The target is a PRD domain-containing protein from Clostridium, possibly a single domain of it: MDLTLRLNILRDAGQIDDEIHGNLLKIIDIVKEKWGIELTEENGAMFITHMSIALKRIKENNIVEPMEDFLYEGLKKEKDFEKSEEMVNTFVQEISISIPEEEKSFIVMHLCTLLSL

The binder is a nanobody, numbered sequentially, that starts as: QVQLVETGGGLVQAGGSLRLSCATSGFTPDVIHQGWYRQAPGKERELVASIILGRLKFYADSVKGRFTISRDNAKNTISLEMNSLKPDDTAVYYCNISDEENYGKKNWGQGTQVTVSS

Backbone model:
Amino acid sequence: MDLTLRLNILRDAGQIDDEIHGNLLKIIDIVKEKWGIELTEENGAMFITHMSIALKRIKENNIVEPMEDFLYEGLKKEKDFEKSEEMVNTFVQEISISIPEEEKSFIVMHLCTLLSL
Amino acid sequence: QVQLVETGGGLVQAGGSLRLSCATSGFTPDVIHQGWYRQAPGKERELVASIILGRLKFYADSVKGRFTISRDNAKNTISLEMNSLKPDDTAVYYCNISDEENYGKKNWGQGTQVTVSS
């Protein structure tokens, strides 16, 4: 299944709005253009679903609790941690929604997991 | 909404082993973290072992190489295998699971007492 189809279904069901939908399509394109990674349903569904929920939560001003220091220190030791941070920082510059630091940590977590597949 | 029941604690001599089990109930479709915590008398509760997104495993330095966290999705259980136990491992052990929306809003069970005698 195409991730674009997943995003269309989420929008049509009212789970995300047009702004979030457009931002997620940009992220998919950026990942392909800058890092050569084709996001598919198999490798990218968890990440895209997380991003959908996170961006909606951010727009609703629902603040997540910070990741525990123990967990974040563990993530820093993953081989893909620096690449994941670079990807998040790139996304932040290209999308219309401002991402708080607390949310960036969970996005890095999902990217580390995605990149380890 | 998620209920947690820890079992498997007990009294064991130093160098011994125990296996803790955590039965989870209630549906949590977006689980990101499954962990074991412990709290010794007069100390703060600390995270000792974690599973992230069902895949990445992290351990506190004090237990690395001795403790192993695992999960059984079919039985909705999380286990902590504890080997080479030391008196400093004496604590009440708690499991927990979290999604992102409720990460900081932990709901604790009664825990299971582990006592390691010298």
């Amino acid at each position: 299944m195409d991730l674009t189809l997943r995003l269309n279904i989420l929008r049509d069901a009212g789970q995300i709005d047009d702004e979030i939908h457009g931002n997620l399509l940009k992220i998919i394109d950026i990942v392909k253009e800058k890092w050569g990674i084709e996001l598919t349903e198999e490798n990218g569904a968890m990440f895209i679903t997380h991003m959908s929920i996170a961006l909606k939560r951010i727009k609703e001003n629902n603040i997540v609790e910070p990741m525990e220091d123990f967990l974040y220190e563990g993530l820093k030791k993953e081989k893909d941690f620096e690449k994941s941070e670079e990807m998040v920082n790139t996304f932040v510059q290209e999308i219309s929604i401002s991402i708080p630091e607390e949310e960036k940590s969970f996005i890095v977590m999902h990217l580390c997991t995605l990149l380890s597949l | 909404q998620v209920q947690l029941v820890e079992t498997g604690g007990g009294l064991v001599q130093a160098g011994g082993s125990l296996r803790l089990s955590c039965a989870t109930s209630g549906f949590t479709p977006d689980v990101i973290h499954q962990g074991w915590y412990r709290q010794a008398p007069g100390k703060e509760r600390e995270l000792v072992a974690s599973i992230i997104l069902g895949r990445l495993k992290f351990y506190a330095d004090s237990v690395k190489g001795r403790f192993t966290i695992s999960r059984d999705n079919a039985k909705n259980t999380i286990s902590l295998e504890m080997n080479s136990l030391k008196p400093d491992d004496t604590a009440v052990y708690y499991c927990n699971i979290s999604d992102e929306e409720n990460y900081g809003k932990k709901n604790w069970g009664q825990g299971t007492q582990v006592t390691v005698s010298s």

The site spans helical target residues from Thr49 to Arg57, Phe70 to Leu75 and Phe106 to Ser116, plus nearby loops. All structures and binding outcomes here are predictions from a model, not measurements. Each variant is built on the current lead and compared with it.

## Variant 1

Problem: How does Leu53Val+Arg55Ile, in CDR2, compare with the starting design?

Solution: It is strongly disfavored by the calculation. Leu53 lay against target Met109, His110 and Thr113, and Arg55 against target Thr113 and Leu117. With two shorter, branched side chains, no reliable binding arrangement emerges, and neither mutation can be blamed alone.

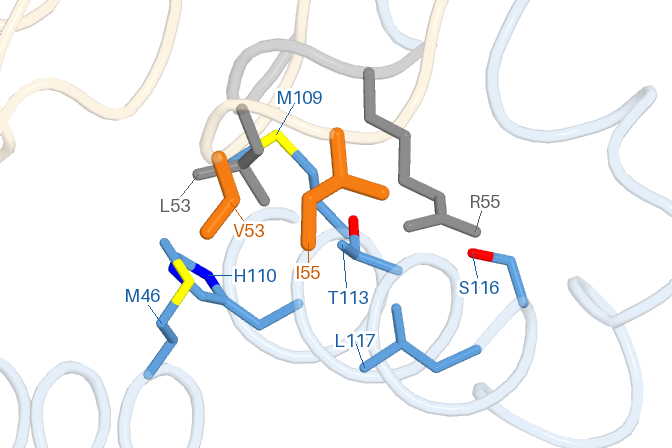
Leu53Val+Arg55Ile near target Met109, His110, Thr113 and Leu117, with old side chains gray, new ones orange and target residues blue. Here and below, any dashes link polar atoms that lie close in one sampled model; only those that persist from model to model count as bonds in the text.

## Variant 2

Problem: What does Glu100Thr+Tyr103Pro do in CDR3?

Solution: It is predicted to bind far better and becomes the lead. Glu100 hydrogen-bonded to target His50 and His110 and paired with target Arg57. Thr100 instead touches target His50 and Ile53 and, like binder Glu101, makes a backbone hydrogen bond to that arginine. Position 103 leaves target Met67, Glu68 and Leu71 for Arg57 and Val64, keeping Phe106. The loop seems to settle differently, though the two contributions cannot be separated.

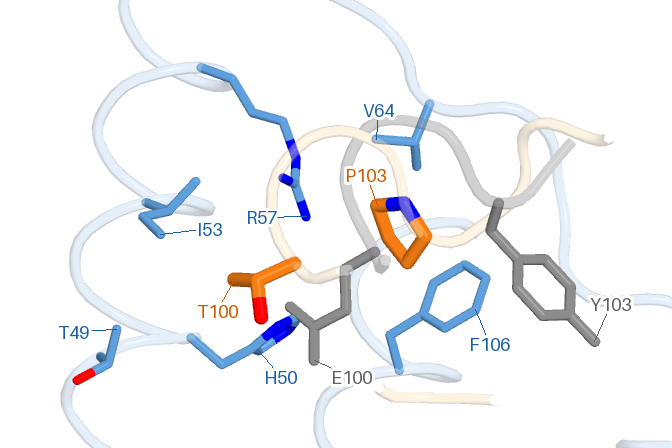
Glu100Thr+Tyr103Pro near target His50, Ile53, Arg57 and Val64, with the old binder overlaid on the new pose.

## Variant 3

Problem: How does Pro103Leu fare in CDR3?

Solution: It scores far below the lead. Leucine still meets target Val64 and Phe106 but loses Arg57, and binder Ile32, Tyr37 and Phe58 each lose a contact. Proline's ring probably holds the loop in a useful shape.

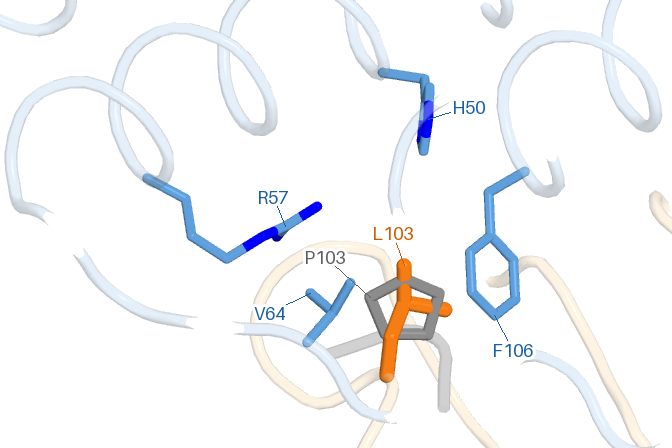
Pro103Leu beside target Arg57, Val64 and Phe106.

## Variant 4

Problem: What follows from Gly104Asn, also in CDR3?

Solution: It is predicted to be advantageous and is carried forward. Glycine only grazed the target, whereas asparagine rests against target Glu65 and hydrogen-bonds to its backbone. This added anchor plausibly outweighs binder Glu101's lost bond to target Arg57.

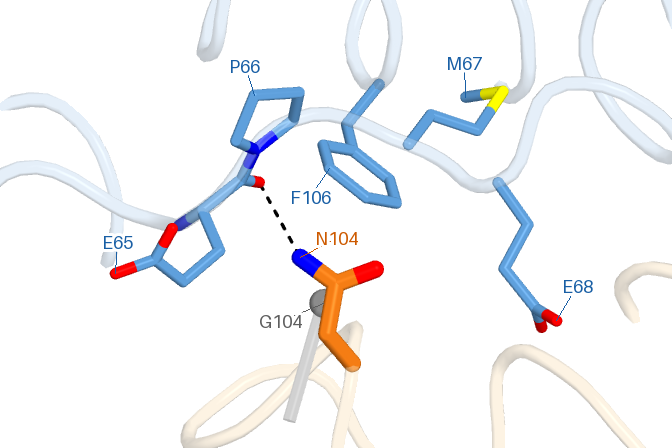
Gly104Asn beside target Glu65, Pro66 and Phe106.

## Variant 5

Problem: What happens with Arg55Val+Lys106His, spanning CDR2 and CDR3?

Solution: The pair is predicted to be very damaging. Val55 keeps arginine's contacts with target Thr113 and Leu117, but His106 loses lysine's salt bridge to target Glu68 and finds no stable partner. The broken bridge is a likely cost, although both mutations remove positive charge.

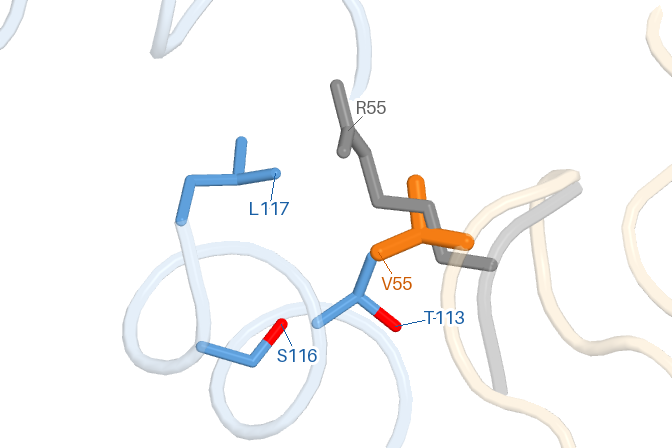
Arg55Val beside target Thr113, Ser116 and Leu117.

## Variant 6

Problem: How does Asp30Asn+Thr100Ala, in CDR1 and CDR3, perform?

Solution: It scores above the lead and replaces it. Position 30 loses its charge and still only brushes the target. Ala100 gives up target His50 but keeps Ile53 and the backbone bond to Arg57, and binder Glu101 now engages both. A smaller residue may let the loop sit closer, but neither mutation is tested alone.

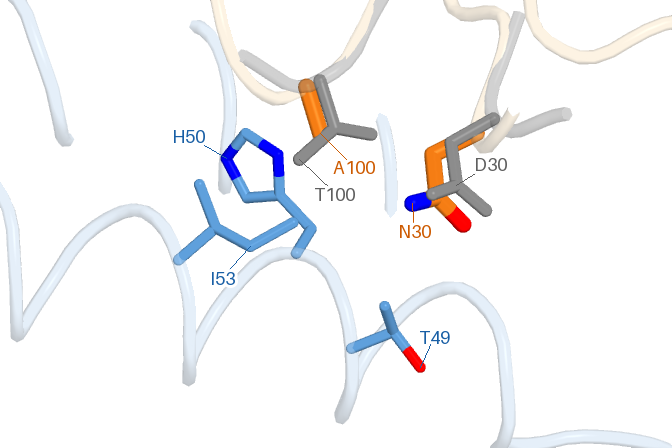
Asp30Asn+Thr100Ala near target Thr49, His50 and Ile53.

## Variant 7

Problem: What is the effect of His33Val in CDR1?

Solution: It is predicted to be tolerated, without gain, so the lead stays. Valine keeps histidine's contact with target Leu71 and adds Met109, which binder Ile32 relinquishes. The exchange looks roughly even.

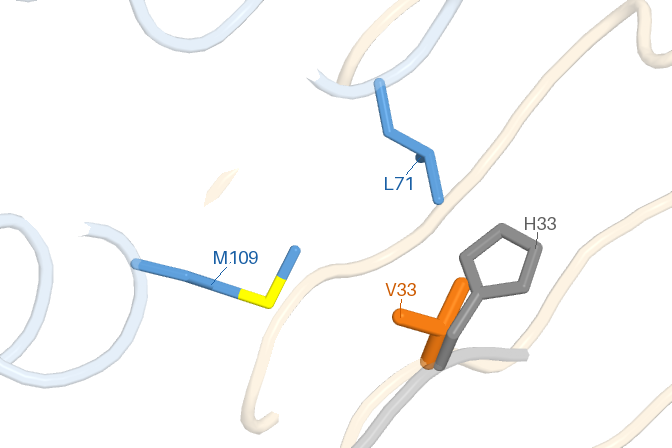
His33Val beside target Leu71 and Met109.

## Variant 8

Problem: Where does Arg55Phe+Glu101Met, in CDR2 and CDR3, rank?

Solution: It falls far below the lead. Phe55 still touches target Thr113 and Leu117, and Met101 keeps target Ile53 and the backbone bond to Arg57. The contacts do not explain the drop. Losing either charge could matter.

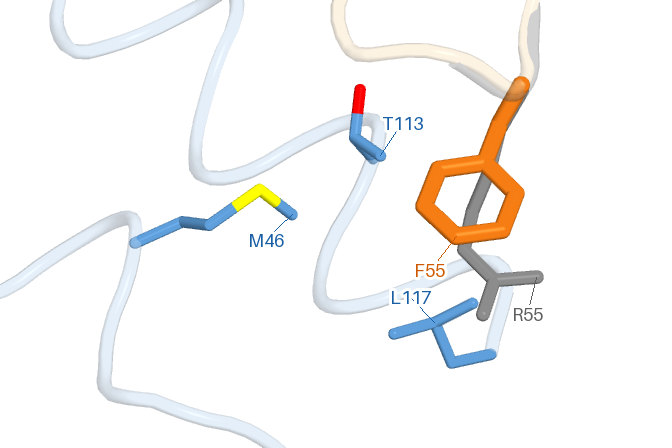
Arg55Phe near target Met46, Thr113 and Leu117.

## Variant 9

Problem: What does Leu56Asp do in CDR2?

Solution: It is predicted to bind far worse. Leucine lay against target Glu78, whereas aspartate puts a negative charge beside it. Repulsion is the likely cause, and binder Ile32, Tyr37 and Leu47 also lose contacts.

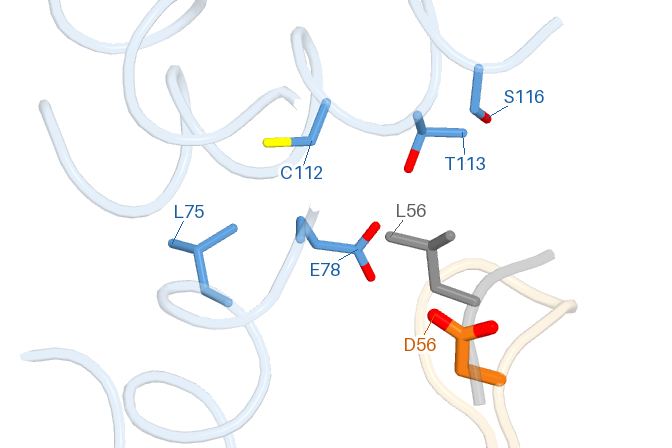
Leu56Asp near target Leu75, Glu78 and Cys112.

## Variant 10

Problem: How does His33Val+Ala100Tyr, in CDR1 and CDR3, fare?

Solution: The calculation strongly disfavors it. Position 33 trades target Leu71 for Met109. Tyr100 spreads over target Thr49, His50, Ile53 and His110 but loses the backbone bond to Arg57. Since His33Val alone is tolerated, suspicion falls on tyrosine.

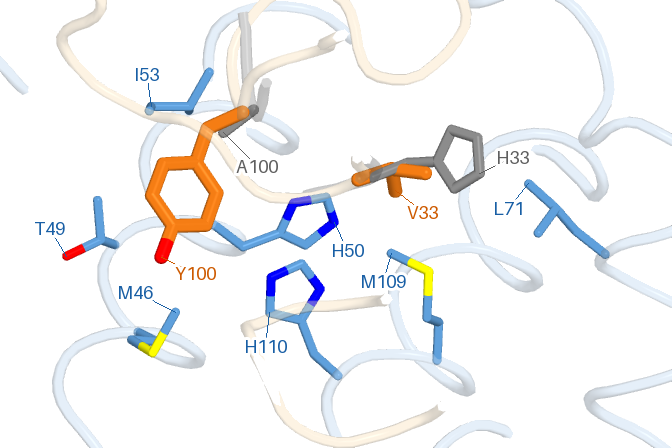
His33Val+Ala100Tyr near target His50, Ile53, Leu71 and Met109.

## Variant 11

Problem: What about Ala100Tyr alone?

Solution: It scores far below the lead. Here tyrosine keeps alanine's backbone bond to target Arg57, reaches target Met46, Thr49 and His50, and hydrogen-bonds to target His110. Losing the Arg57 bond is therefore not required for the drop. The ring may be too bulky, though the contacts reveal no clear cause.

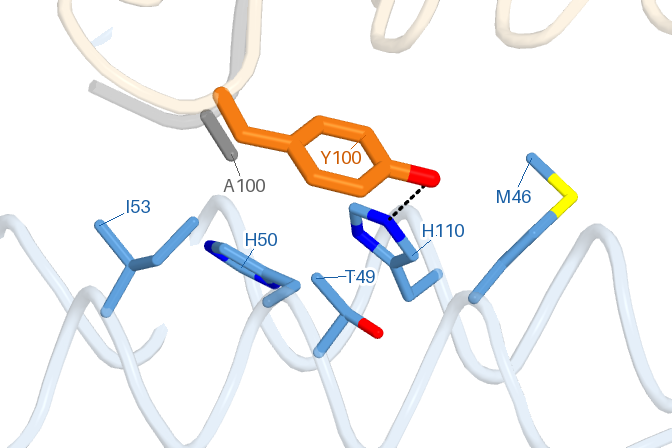
Ala100Tyr among target Met46, Thr49, His50, Ile53 and His110.

## Variant 12

Problem: What results from Leu56Glu in CDR2?

Solution: It is predicted to be severely damaging. The model cannot place this binder with confidence, so new contacts are unknown. As with aspartate, an acid replacing the leucine beside target Glu78 suggests repulsion.

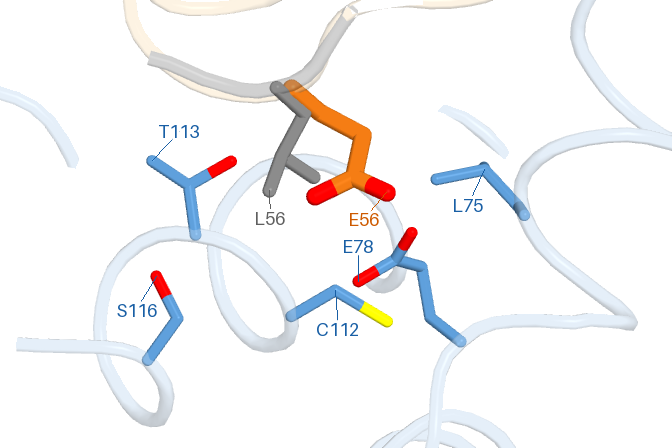
Leu56Glu near target Glu78, with the variant overlaid on the earlier design's pose.

## Variant 13

Problem: How does Leu53Asp+Leu56Phe perform in CDR2?

Solution: It is predicted to bind worse. Asp53 hydrogen-bonds to target His110 and Thr113 but loses leucine's contact with Met109. Phe56 keeps target Glu78 and adds Cys112, Thr113 and Ser116. Partly burying a charge may cost more than these contacts return, but phenylalanine could also be responsible.

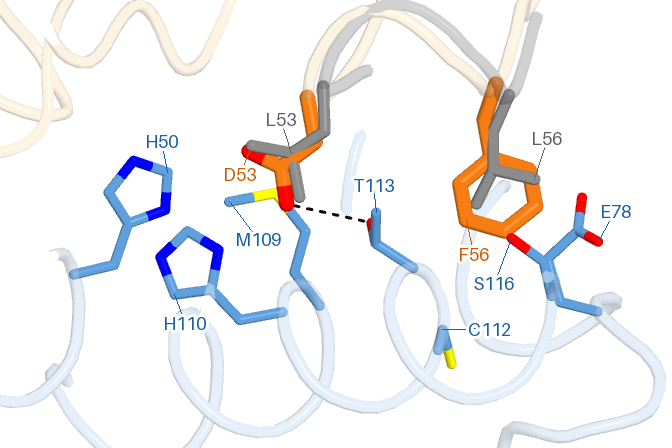
Leu53Asp+Leu56Phe near target Glu78, Met109, His110 and Thr113.

## Variant 14

Problem: What does Arg55Lys change in CDR2?

Solution: It scores about level with the lead, which is retained. Lysine keeps target Thr113 and loses Leu117, so that contact appears dispensable. A long, positive side chain may matter more, although the hydrophobic replacements here all came with second mutations.

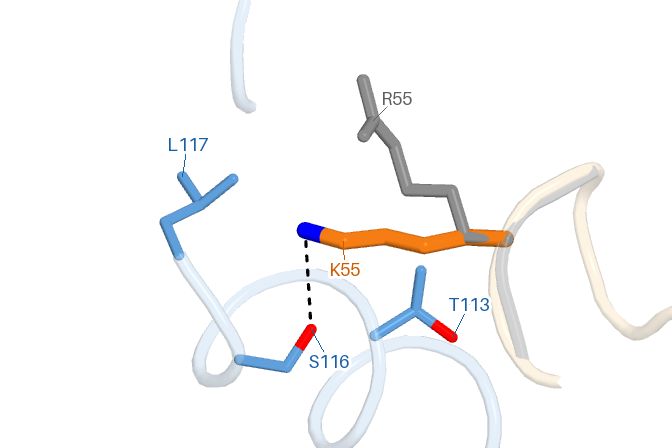
Arg55Lys beside target Thr113, Ser116 and Leu117.

## Variant 15

Problem: What is the effect of Asn30Leu+Phe58Tyr, in CDR1 and CDR2?

Solution: It is disfavored by the calculation. Leu30 meets target Met46, Thr49 and His50, where asparagine made only glancing contact. Tyr58 hydrogen-bonds to target Glu78 and keeps Phe70 and Gly74, but loses phenylalanine's contacts with Leu71 and Leu75. The hydroxyl may draw the ring off this hydrophobic patch, though Leu30 could contribute.

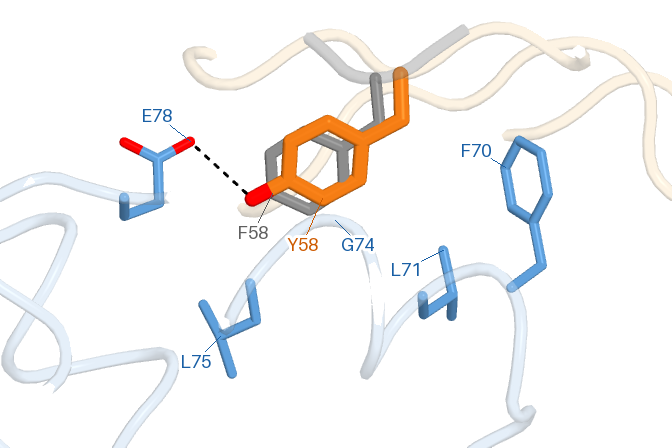
Phe58Tyr among target Phe70, Leu71, Gly74, Leu75 and Glu78.

## Variant 16

Problem: How does Leu53Val+Phe58Ile compare, both in CDR2?

Solution: It scores below the lead. Val53 trades target Met109 for Met46, and Ile58 keeps only target Gly74 from phenylalanine's broad footprint. Reduced hydrophobic coverage at either position could explain the loss.

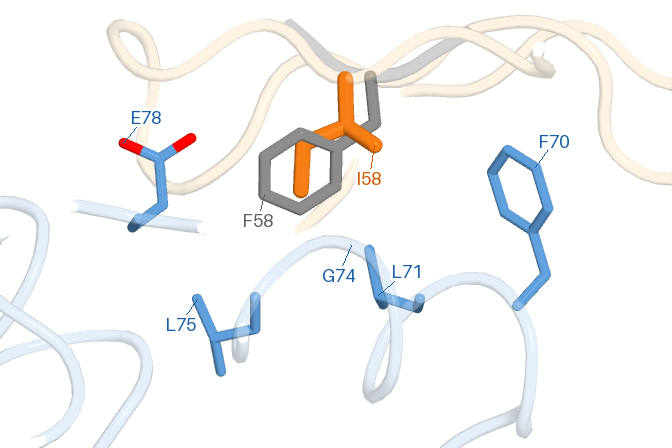
Phe58Ile near target Phe70, Leu71, Gly74 and Leu75.

## What the target wants

The best design is variant 6, which carries Asp30Asn+Glu100Ala+Tyr103Pro+Gly104Asn and is predicted to bind far better than the start: QVQLVETGGGLVQAGGSLRLSCATSGFTPNVIHQGWYRQAPGKERELVASIILGRLKFYADSVKGRFTISRDNAKNTISLEMNSLKPDDTAVYYCNISDAENPNKKNWGQGTQVTVSS

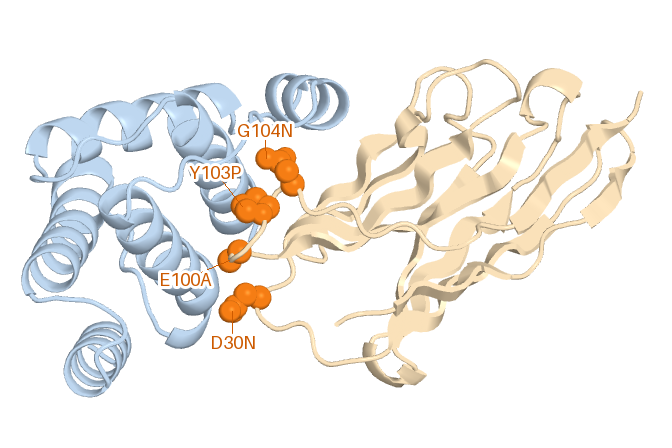
The final complex, with the target pale blue, the binder pale orange and side chains that differ from the start as orange spheres.

In CDR3, the predictions favor a small residue at 100 against target Ile53, backbone bonds from 100 and 101 to target Arg57, proline at 103, and asparagine at 104 reaching target Glu65's backbone. Binder Lys106 and framework Tyr37 both engage target Glu68.

In CDR2, they favor keeping hydrophobic Leu53 against target Met109, Leu56 beside target Glu78, and Phe58 across the target's Phe70 to Leu75 patch, with arginine or lysine at 55. The evidence for Leu53, Phe58 and Lys106 comes only from paired mutations. In CDR1, position 33 accepts histidine or valine.

The clearest things to avoid are acids at 56, tyrosine at 100 and leucine at 103. Extra contacts alone do not ensure better predicted binding.